# Designing a nanobody against a Haladaptatus DUF6884 protein

The target is a DUF6884 domain-containing protein from Haladaptatus, possibly a single domain of it.

Target sequence: MRTLAIVNGSEEQYGGWRPAREQYASPQFRSKAKYAETCDDWRIVSEKHGLFSPDARIGLDETTLDSLTPSERSDWAREVRVKIKRLVVEEDSYDELVALLDSEYVRYLSPLWEELERSDIQVRIEQTPNEGAKETNETTC

Starting nanobody: QVQLQESGGGLVQAGGSLRLSCAASGSSERIDLMGWYRQAPGKQREFVAISYGSTKLYAGSVKGRFTISRDNAKNTVYLQMNSLEPEDTAVYYCNVFENFLSYWGQGTQVTVSA

Backbone model:
């Protein structure tokens, strides 16, 4: 079974020009990224960059002070869903997607979960992954 | 516009059960995404369960113990909580998500004593 993880970025950032995996600084992001690195592959999602590689070099992911409008959220969500479906379903590269996402991203992407289920892709939501815990998921994704 | 009325919280001993209800009212035709979230003291609000179309998703920590269900005729979502543990102690919030906007209930306290 091959698993793709998706992780949202964070407001806290180190700065400079660096791979995205090294840019986002929140404890929550770092915990999710550590978990995601145990999966077969992973991607980052952000309002600015959409769905993208943790190896992509980025500067500060400067978010405007304005919230996205409902229309902008809809456009963003559609673009992210299309990329995920292409990667997971159309390219047939994965059997499972684990969403290491804050709750609002889970809601914004909600049509995706049903679409993946209908395509026989397993979906898991993990918002507080254990960091070396002795529980059932302590060694792998 | 969307108003949420939560009920069913309370105090229960570990191993017990509770059933939460959340009735949504307003002029919406059909609400596709309804769900439950919780916030323990000193923690961020976390996902518990959602119902979207025919799909139900659960947080790993509650899977197998909690069951989300809904009555579309009444726009009401339920959370059956079995095998409760002290770690389930939190304020539980109902959420309705419509047109990329969230509507939240006021929350209902669930307390699980050892």
């Amino acid at each position: 079974m091959r698993t793709l993880a998706i992780v949202n970025g964070s407001e806290e950032q180190y700065g400079g020009w660096r791979p995205a995996r090294e840019q986002y600084a929140s404890p929550q992001f770092r915990s999710k990224a550590k978990y995601a690195e145990t999966c077969d592959d992973w991607r980052i999602v952000s309002e600015k960059h959409g769905l993208f590689s943790p190896d992509a070099r980025i500067g500060l992911d400067e978010t405007t002070l304005d919230s996205l409008t409902p229309s902008e959220r809809s456009d963003w969500a559609r673009e992210v869903r299309v990329k995920i479906k292409r990667l997971v379903v159309e390219e047939d590269s994965y059997d499972e997607l684990v969403a290491l996402l804050d709750s609002e991203y889970v809601r914004y992407l909600s049509p995706l979960w049903e679409e993946l289920e209908r395509s026989d892709i397993q979906v898991r939501i993990e918002q507080t992954p254990n960091e070396g815990a002795k529980e059932t998921n302590e060694t792998t994704c | 516009q969307v108003q949420l009325q939560e009920s069913g919280g309370g105090l229960v001993q570990a191993g017990g059960s509770l059933r939460l209800s959340c009735a949504a009212s307003g002029s919406s035709e059909r609400i596709d995404l309804m769900g439950w979230y919780r916030q323990a003291p000193g923690k961020q609000r976390e996902f518990v369960a959602i119902s979207y179309g025919s799909t139900k998703l659960y947080a790993g920590s509650v899977k197998g113990r909690f069951t989300i269900s809904r009555d579309n005729a009444k726009n009401t979502v339920y959370l059956q909580m079995n095998s409760l543990e002290p770690e389930d102690t939190a304020v539980y919030y109902c959420n309705v998500f419509e047109n990329f906007l969230s509507y939240w209930g006021q929350g209902t306290q669930v307390t699980v004593s050892a």

The target site is largely helical, taking in Ser74, Ala77 and residues from Ser103 to Glu117, along with Ile125 on a strand and Gln127 in a loop. Numbering is sequential along each chain and follows no antibody scheme.

All structures and binding effects here are computed estimates, untested by experiment. Each design is built on and compared with the baseline, the best design so far.

## 1. Y52A, A59Y and F97E

Binder Tyr52 in CDR2 rests on target Ser110, Pro111 and Glu114. Binder Ala59 grazes target Ile125, and Phe97 in CDR3 lies against target Arg107 and Tyr108. What happens with alanine, tyrosine and glutamate, respectively?

Result: Predicted affinity falls sharply, and no reliable complex emerges. Losing two aromatic contact surfaces is a likely cause, though the replacements cannot be judged separately.

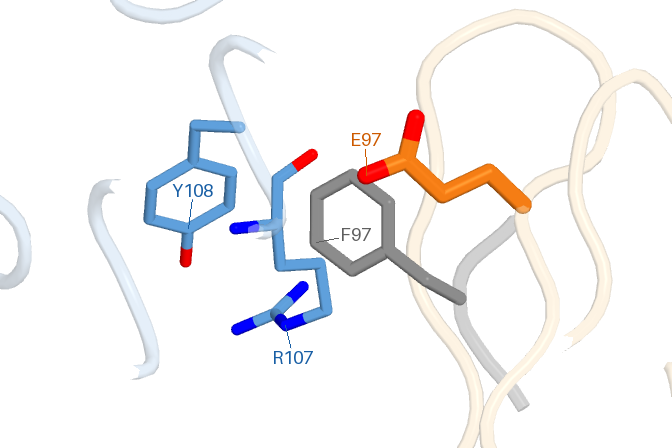
F97E beside target Arg107 and Tyr108, with the old side chain gray, the new one orange and target residues blue. Here and below, any dashes link polar atoms that lie close in one sampled model; some don't hold up in repeat predictions, and the text doesn't count them.

## 2. S54Y and N95K

Binder Ser54 hydrogen-bonds to target Glu114, while Asn95 in CDR3 just reaches target Arg107. How do the larger tyrosine and lysine fare?

Result: The calculation strongly disfavors the pair and cannot place the binder with confidence. Tyrosine may disrupt the hydrogen bonding, or lysine may repel the arginine.

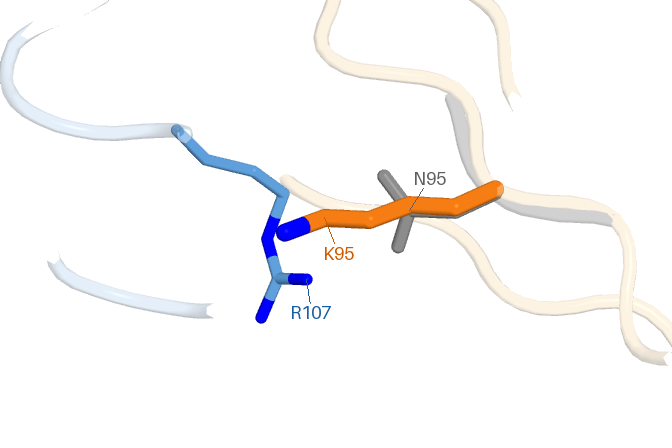
N95K laid onto the baseline pose, with target Arg107.

## 3. N95G

Binder Asn95 makes only slight contact with target Arg107. What does removing its side chain do?

Result: The design scores far below the baseline, with no dependable binding pose. So faint a contact hardly explains this; glycine may loosen the base of CDR3.

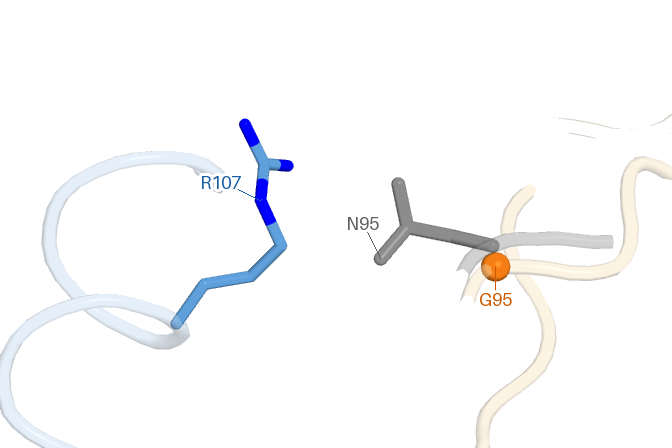
N95G beside target Arg107.

## 4. Y52H

Binder Tyr52 covers target Ser110, Pro111 and Glu114. How does histidine's smaller, more polar ring compare?

Result: Predicted affinity decreases. Histidine still meets target Ser110 and Pro111, but target Glu114 loses both this packing and its backbone hydrogen bond with binder Ser54. Tyrosine's longer reach probably helps seat CDR2.

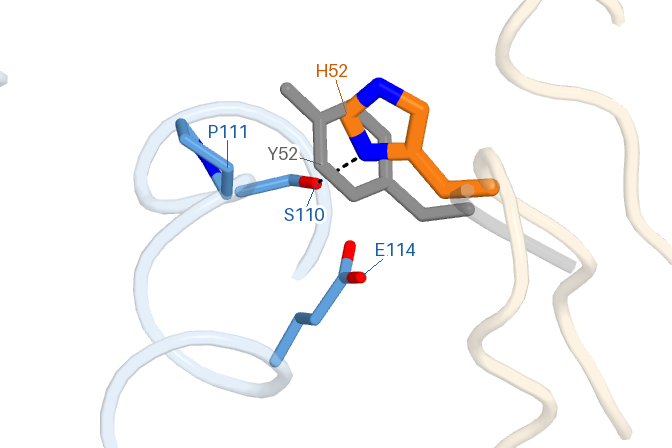
Y52H with target Ser110, Pro111 and Glu114.

## 5. S28T, N99G and F100M

Binder Ser28 has no lasting contact, and binder Asn99 brushes target Pro70. Phe100 in CDR3 sits against target Arg73, Ser74, Ala77 and Tyr108, with a backbone hydrogen bond to Arg73. What follows from replacing all three?

Result: The combination is predicted to be very damaging, leaving the binder's placement uncertain. Glycine could make CDR3 too flexible, but this design isolates no cause.

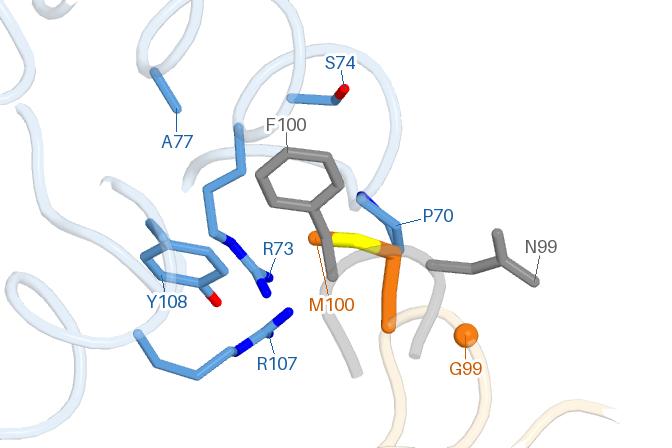
F100M and N99G with target Pro70, Arg73, Ser74, Ala77, Arg107 and Tyr108.

## 6. A59L

Binder Ala59 lightly touches target Ile125. What does a larger hydrophobic side chain do here?

Result: Leucine is predicted to be tolerated, scoring about level with the baseline, and is not carried forward. It only skims target Ile125 and Gln127, probably burying little extra surface.

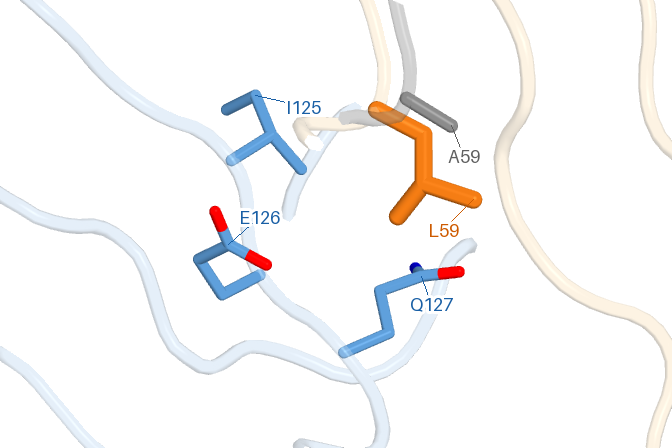
A59L with target Ile125, Glu126 and Gln127.

## 7. L33S and N99I

Leu33 in CDR1 leans on target Arg107, and binder Asn99 grazes target Pro70. What if the first becomes polar and the second hydrophobic?

Result: Predicted affinity falls steeply, and no convincing pose is found. Serine may be too small to support the arginine's hydrocarbon stem, although losing binder Asn99 could also matter.

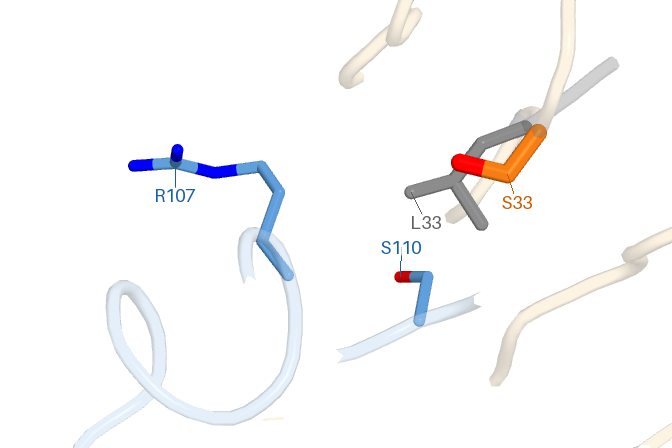
L33S with target Arg107 and Ser110.

## 8. Y52V, F97Y and N99K

Binder Tyr52 meets target Ser110, Pro111 and Glu114. In CDR3, Phe97 contacts target Arg107 and Tyr108, and Asn99 brushes target Pro70. How do valine, tyrosine and lysine perform in their places?

Result: This design is heavily disfavored by the calculation and has no well-defined pose. Losing the ring at position 52 is one plausible reason; the added hydroxyl and positive charge in CDR3 are others.

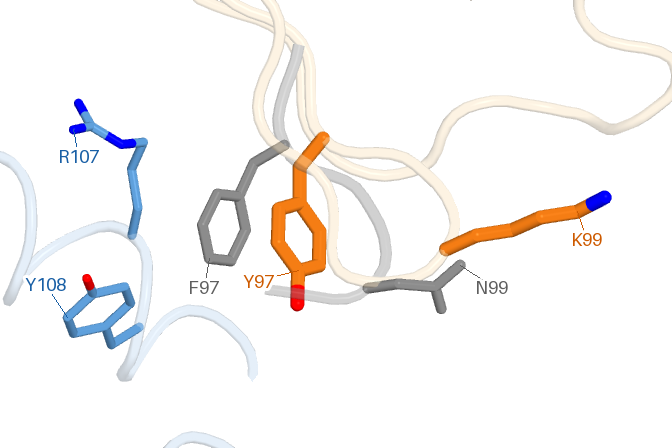
F97Y and N99K laid onto the baseline pose, with target Arg107 and Tyr108.

## 9. S102W

Ser102 in CDR3 hydrogen-bonds to target Arg107. What is the effect of tryptophan?

Result: It scores far below the baseline, which is still the starting nanobody, and yields no trustworthy complex. Tryptophan can stack with arginine, but here it probably lacks room, and it removes serine's hydrogen-bond acceptor.

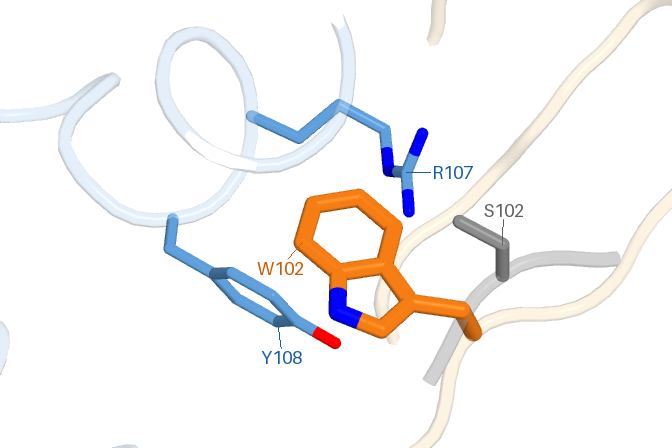
S102W with target Arg107 and Tyr108.

## 10. F100M

Binder Phe100 touches target Arg73, Ser74, Ala77 and Tyr108. How does methionine fare as the only replacement?

Result: Predicted affinity rises, and F100M enters the baseline. Methionine keeps the backbone hydrogen bond to target Arg73 and packs against Ser74 and Tyr108. Its flexible chain may fit the helical surface more comfortably than a rigid ring. The loss in design 5 therefore seems to involve S28T, N99G or both.

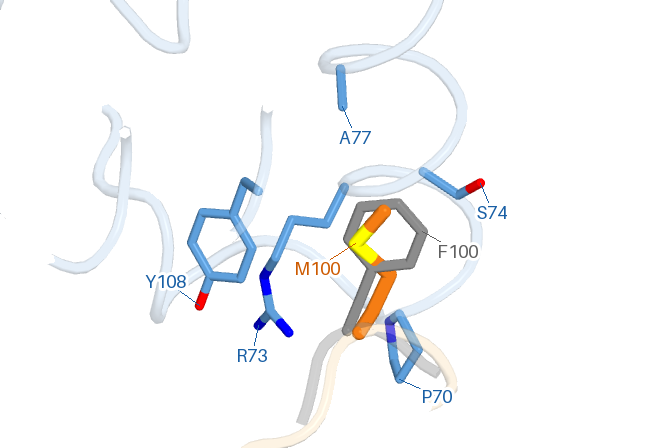
F100M with target Pro70, Arg73, Ser74, Ala77 and Tyr108.

## 11. D32N, G53K and S102D

Asp32 in CDR1 has no consistent contact, Gly53 in CDR2 just reaches target Glu114, and binder Ser102 hydrogen-bonds to target Arg107. What comes of changing the charge at all three positions?

Result: The set is favored by the calculation and joins the baseline. The nanobody adopts a different pose. Binder Asn32 hydrogen-bonds to target Glu114, binder Lys53 lies against that glutamate and forms a salt bridge with target Glu117, and binder Asp102 forms another with target Arg107. Better charge matching is the likely reason, though no single replacement can take the credit.

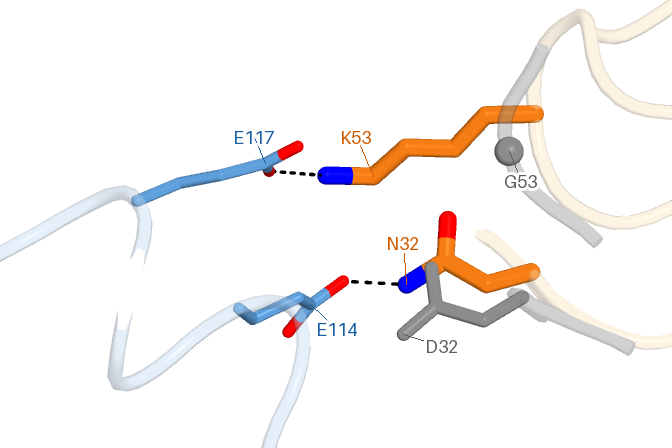
G53K and D32N with target Glu114 and Glu117, the old binder laid onto the new pose.

## 12. D102E

Binder Asp102 pairs with target Arg107. What happens when the same charge sits one carbon farther out?

Result: Predicted affinity decreases greatly. Glutamate keeps the salt bridge and packs against the arginine, but the pose shifts. Although some contacts appear elsewhere, binder Leu33 leaves target Arg107 and binder Met100 leaves target Tyr108. The extra length seems to push neighboring side chains out of position.

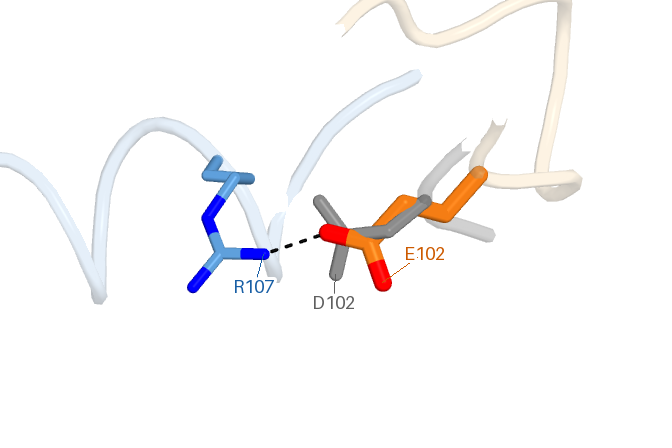
D102E with target Arg107, the old binder laid onto the new pose.

## 13. Y52W, Y58K and D102E

In the baseline pose, binder Tyr52 now rests on target Trp113 and Ile125. Binder Tyr58 has a backbone hydrogen bond to target Gln127, and binder Asp102 pairs with target Arg107. How do tryptophan, lysine and glutamate compare?

Result: Together they are predicted to be severely damaging. The pose shifts, with tryptophan spreading over target Trp113, Glu114, Glu117, Val123 and Ile125, while lysine finds no stable partner. Target Arg107 keeps its salt bridge but loses packing from binder Leu33 and a hydrogen bond from binder Tyr37. D102E could account for the loss, so the effects of the other two remain unclear.

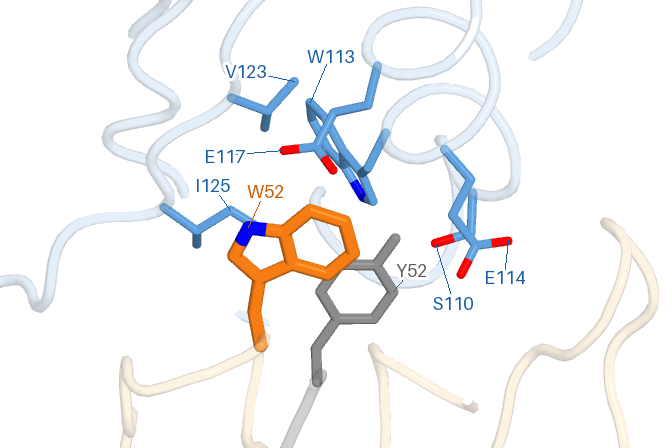
Y52W with target Ser110, Trp113, Glu114, Glu117, Val123 and Ile125.

## 14. R30N and E98L

Neither Arg30 in CDR1 nor Glu98 in CDR3 is in regular contact with the target. What does making both neutral do?

Result: The pair is predicted to be advantageous, and both replacements pass into the baseline. Neither new residue engages the target steadily, though binder Ile50 gains contact with target Val106. The contacts offer little explanation; an indirect effect on loop shape is possible.

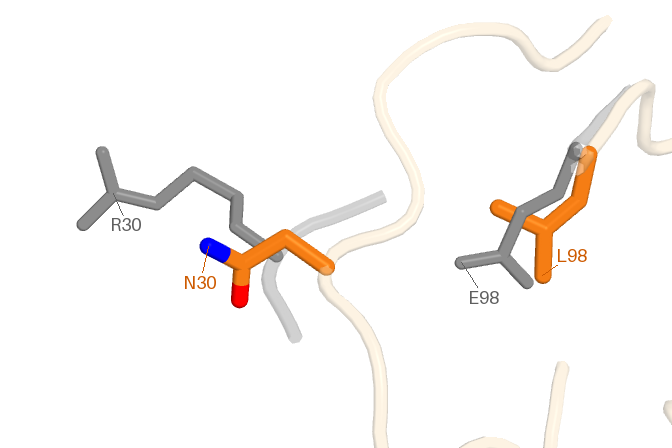
R30N and E98L, with no target residue near enough to draw.

## 15. N95Q

Binder Asn95 now hydrogen-bonds to target Arg107. How does the same amide behave on a longer side chain?

Result: The design scores far below the baseline. Glutamine touches the arginine without the hydrogen bond, and the pose moves. Binder Tyr37 loses its hydrogen bond to target Glu104, while binder Ile50 and Thr55 lose packing on target Ser103 and Ile125, respectively. With glycine also disfavored earlier, asparagine's particular size appears to matter.

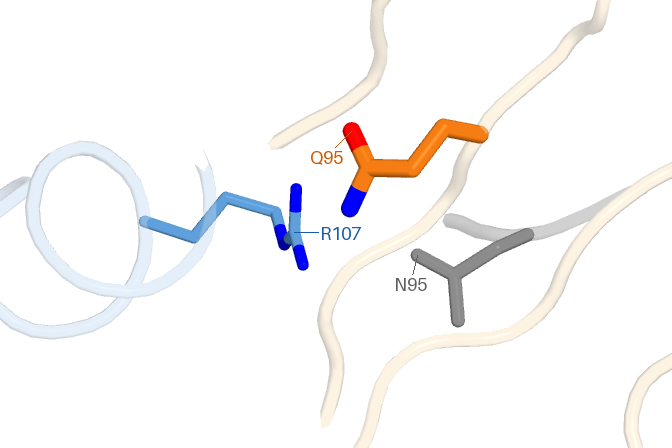
N95Q beside target Arg107.

## 16. Y52N

Binder Tyr52 lies against target Trp113 and Ile125 and hydrogen-bonds to target Glu114. What happens with a small amide instead?

Result: Predicted affinity falls a long way, and the binder has no settled pose. Asparagine can form hydrogen bonds but probably cannot cover this hydrophobic patch.

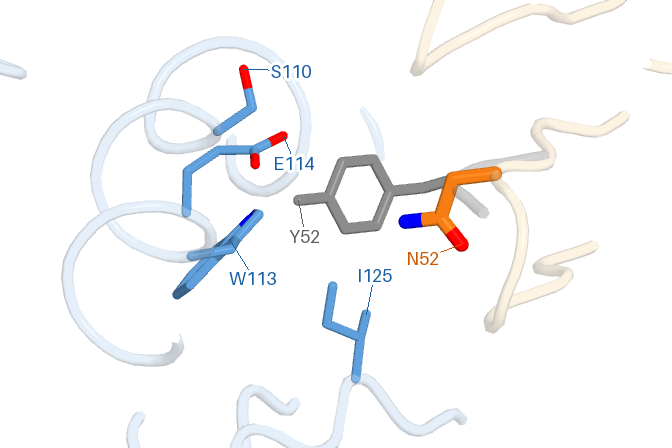
Y52N laid onto the baseline pose, with target Ser110, Trp113, Glu114 and Ile125.

## 17. Y52R and L57D

Binder Tyr52 contacts target Trp113, Glu114 and Ile125, while binder Leu57 nestles against target Val106, Ile125 and Gln127. How do charged side chains fare here?

Result: The calculation strongly disfavors them and gives no reliable pose. Burying charges against largely nonpolar surface is probably costly, although the share of each replacement is unknown.

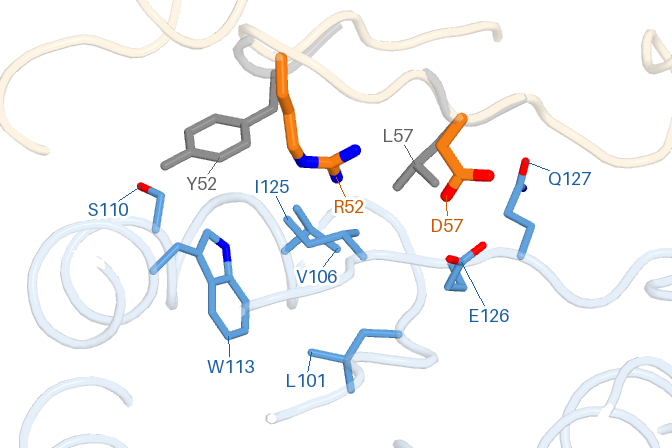
Y52R and L57D laid onto the baseline pose, with target residues including Val106, Trp113, Ile125 and Gln127.

## 18. Y52F

Binder Tyr52 combines packing on target Trp113 and Ile125 with a hydrogen bond to target Glu114. What does removing only its hydroxyl do?

Result: Predicted affinity is essentially unchanged, and the baseline keeps tyrosine. Phenylalanine sits against target Ser110 and Trp113. The hydrogen bond disappears, as do binder Ile50's packing and the salt bridge from binder Lys53 to target Glu117. The ring seems to matter more than the hydroxyl.

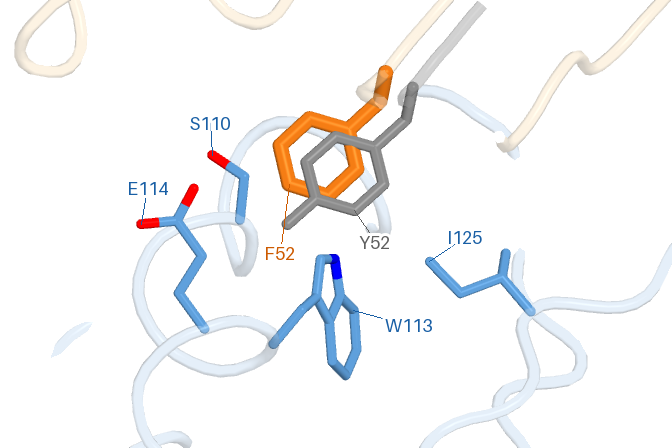
Y52F with target Ser110, Trp113, Glu114 and Ile125.

## The best design and what the target wants

Design 14 is the best overall, carrying R30N, D32N, G53K, E98L, F100M and S102D. It scores far above the starting nanobody, and its interface is predicted with confidence.

Final nanobody: QVQLQESGGGLVQAGGSLRLSCAASGSSENINLMGWYRQAPGKQREFVAISYKSTKLYAGSVKGRFTISRDNAKNTVYLQMNSLEPEDTAVYYCNVFLNMLDYWGQGTQVTVSA

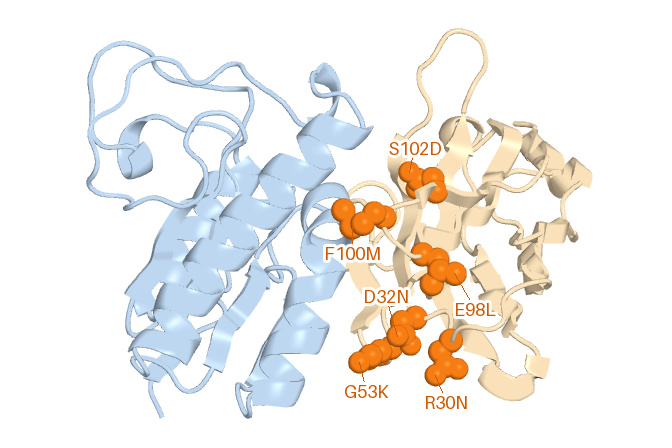
The whole final complex, with the target pale blue, the binder pale orange and side chains that differ from the start as orange spheres.

The predictions favor a close fit around target Arg107. The binder supplies hydrophobic packing from Leu33 and Phe97, hydrogen bonds from framework Tyr37 and CDR3 Asn95, and a short acidic side chain in Asp102. Nearby, flexible methionine is preferred to phenylalanine at binder position 100, where it finally meets target Ser74, Tyr108 and Pro111.

For the hydrophobic patch of target Val106, Trp113 and Ile125, the predictions favor tyrosine or phenylalanine at binder position 52, accompanied by Ile50, Thr55 and Leu57. Opposite target Glu114 and Glu117, they favor the binder's neutral Asn32 and positive Lys53, although these were introduced only as a set with Asp102.

The calculations argue against lengthening the side chains of binder Asn95 or Asp102, and against glycine at 95, tryptophan at 102 or a smaller polar residue at 52. Polar or charged replacements at binder positions 33, 57 and 97 also look risky, though that evidence comes only from combinations.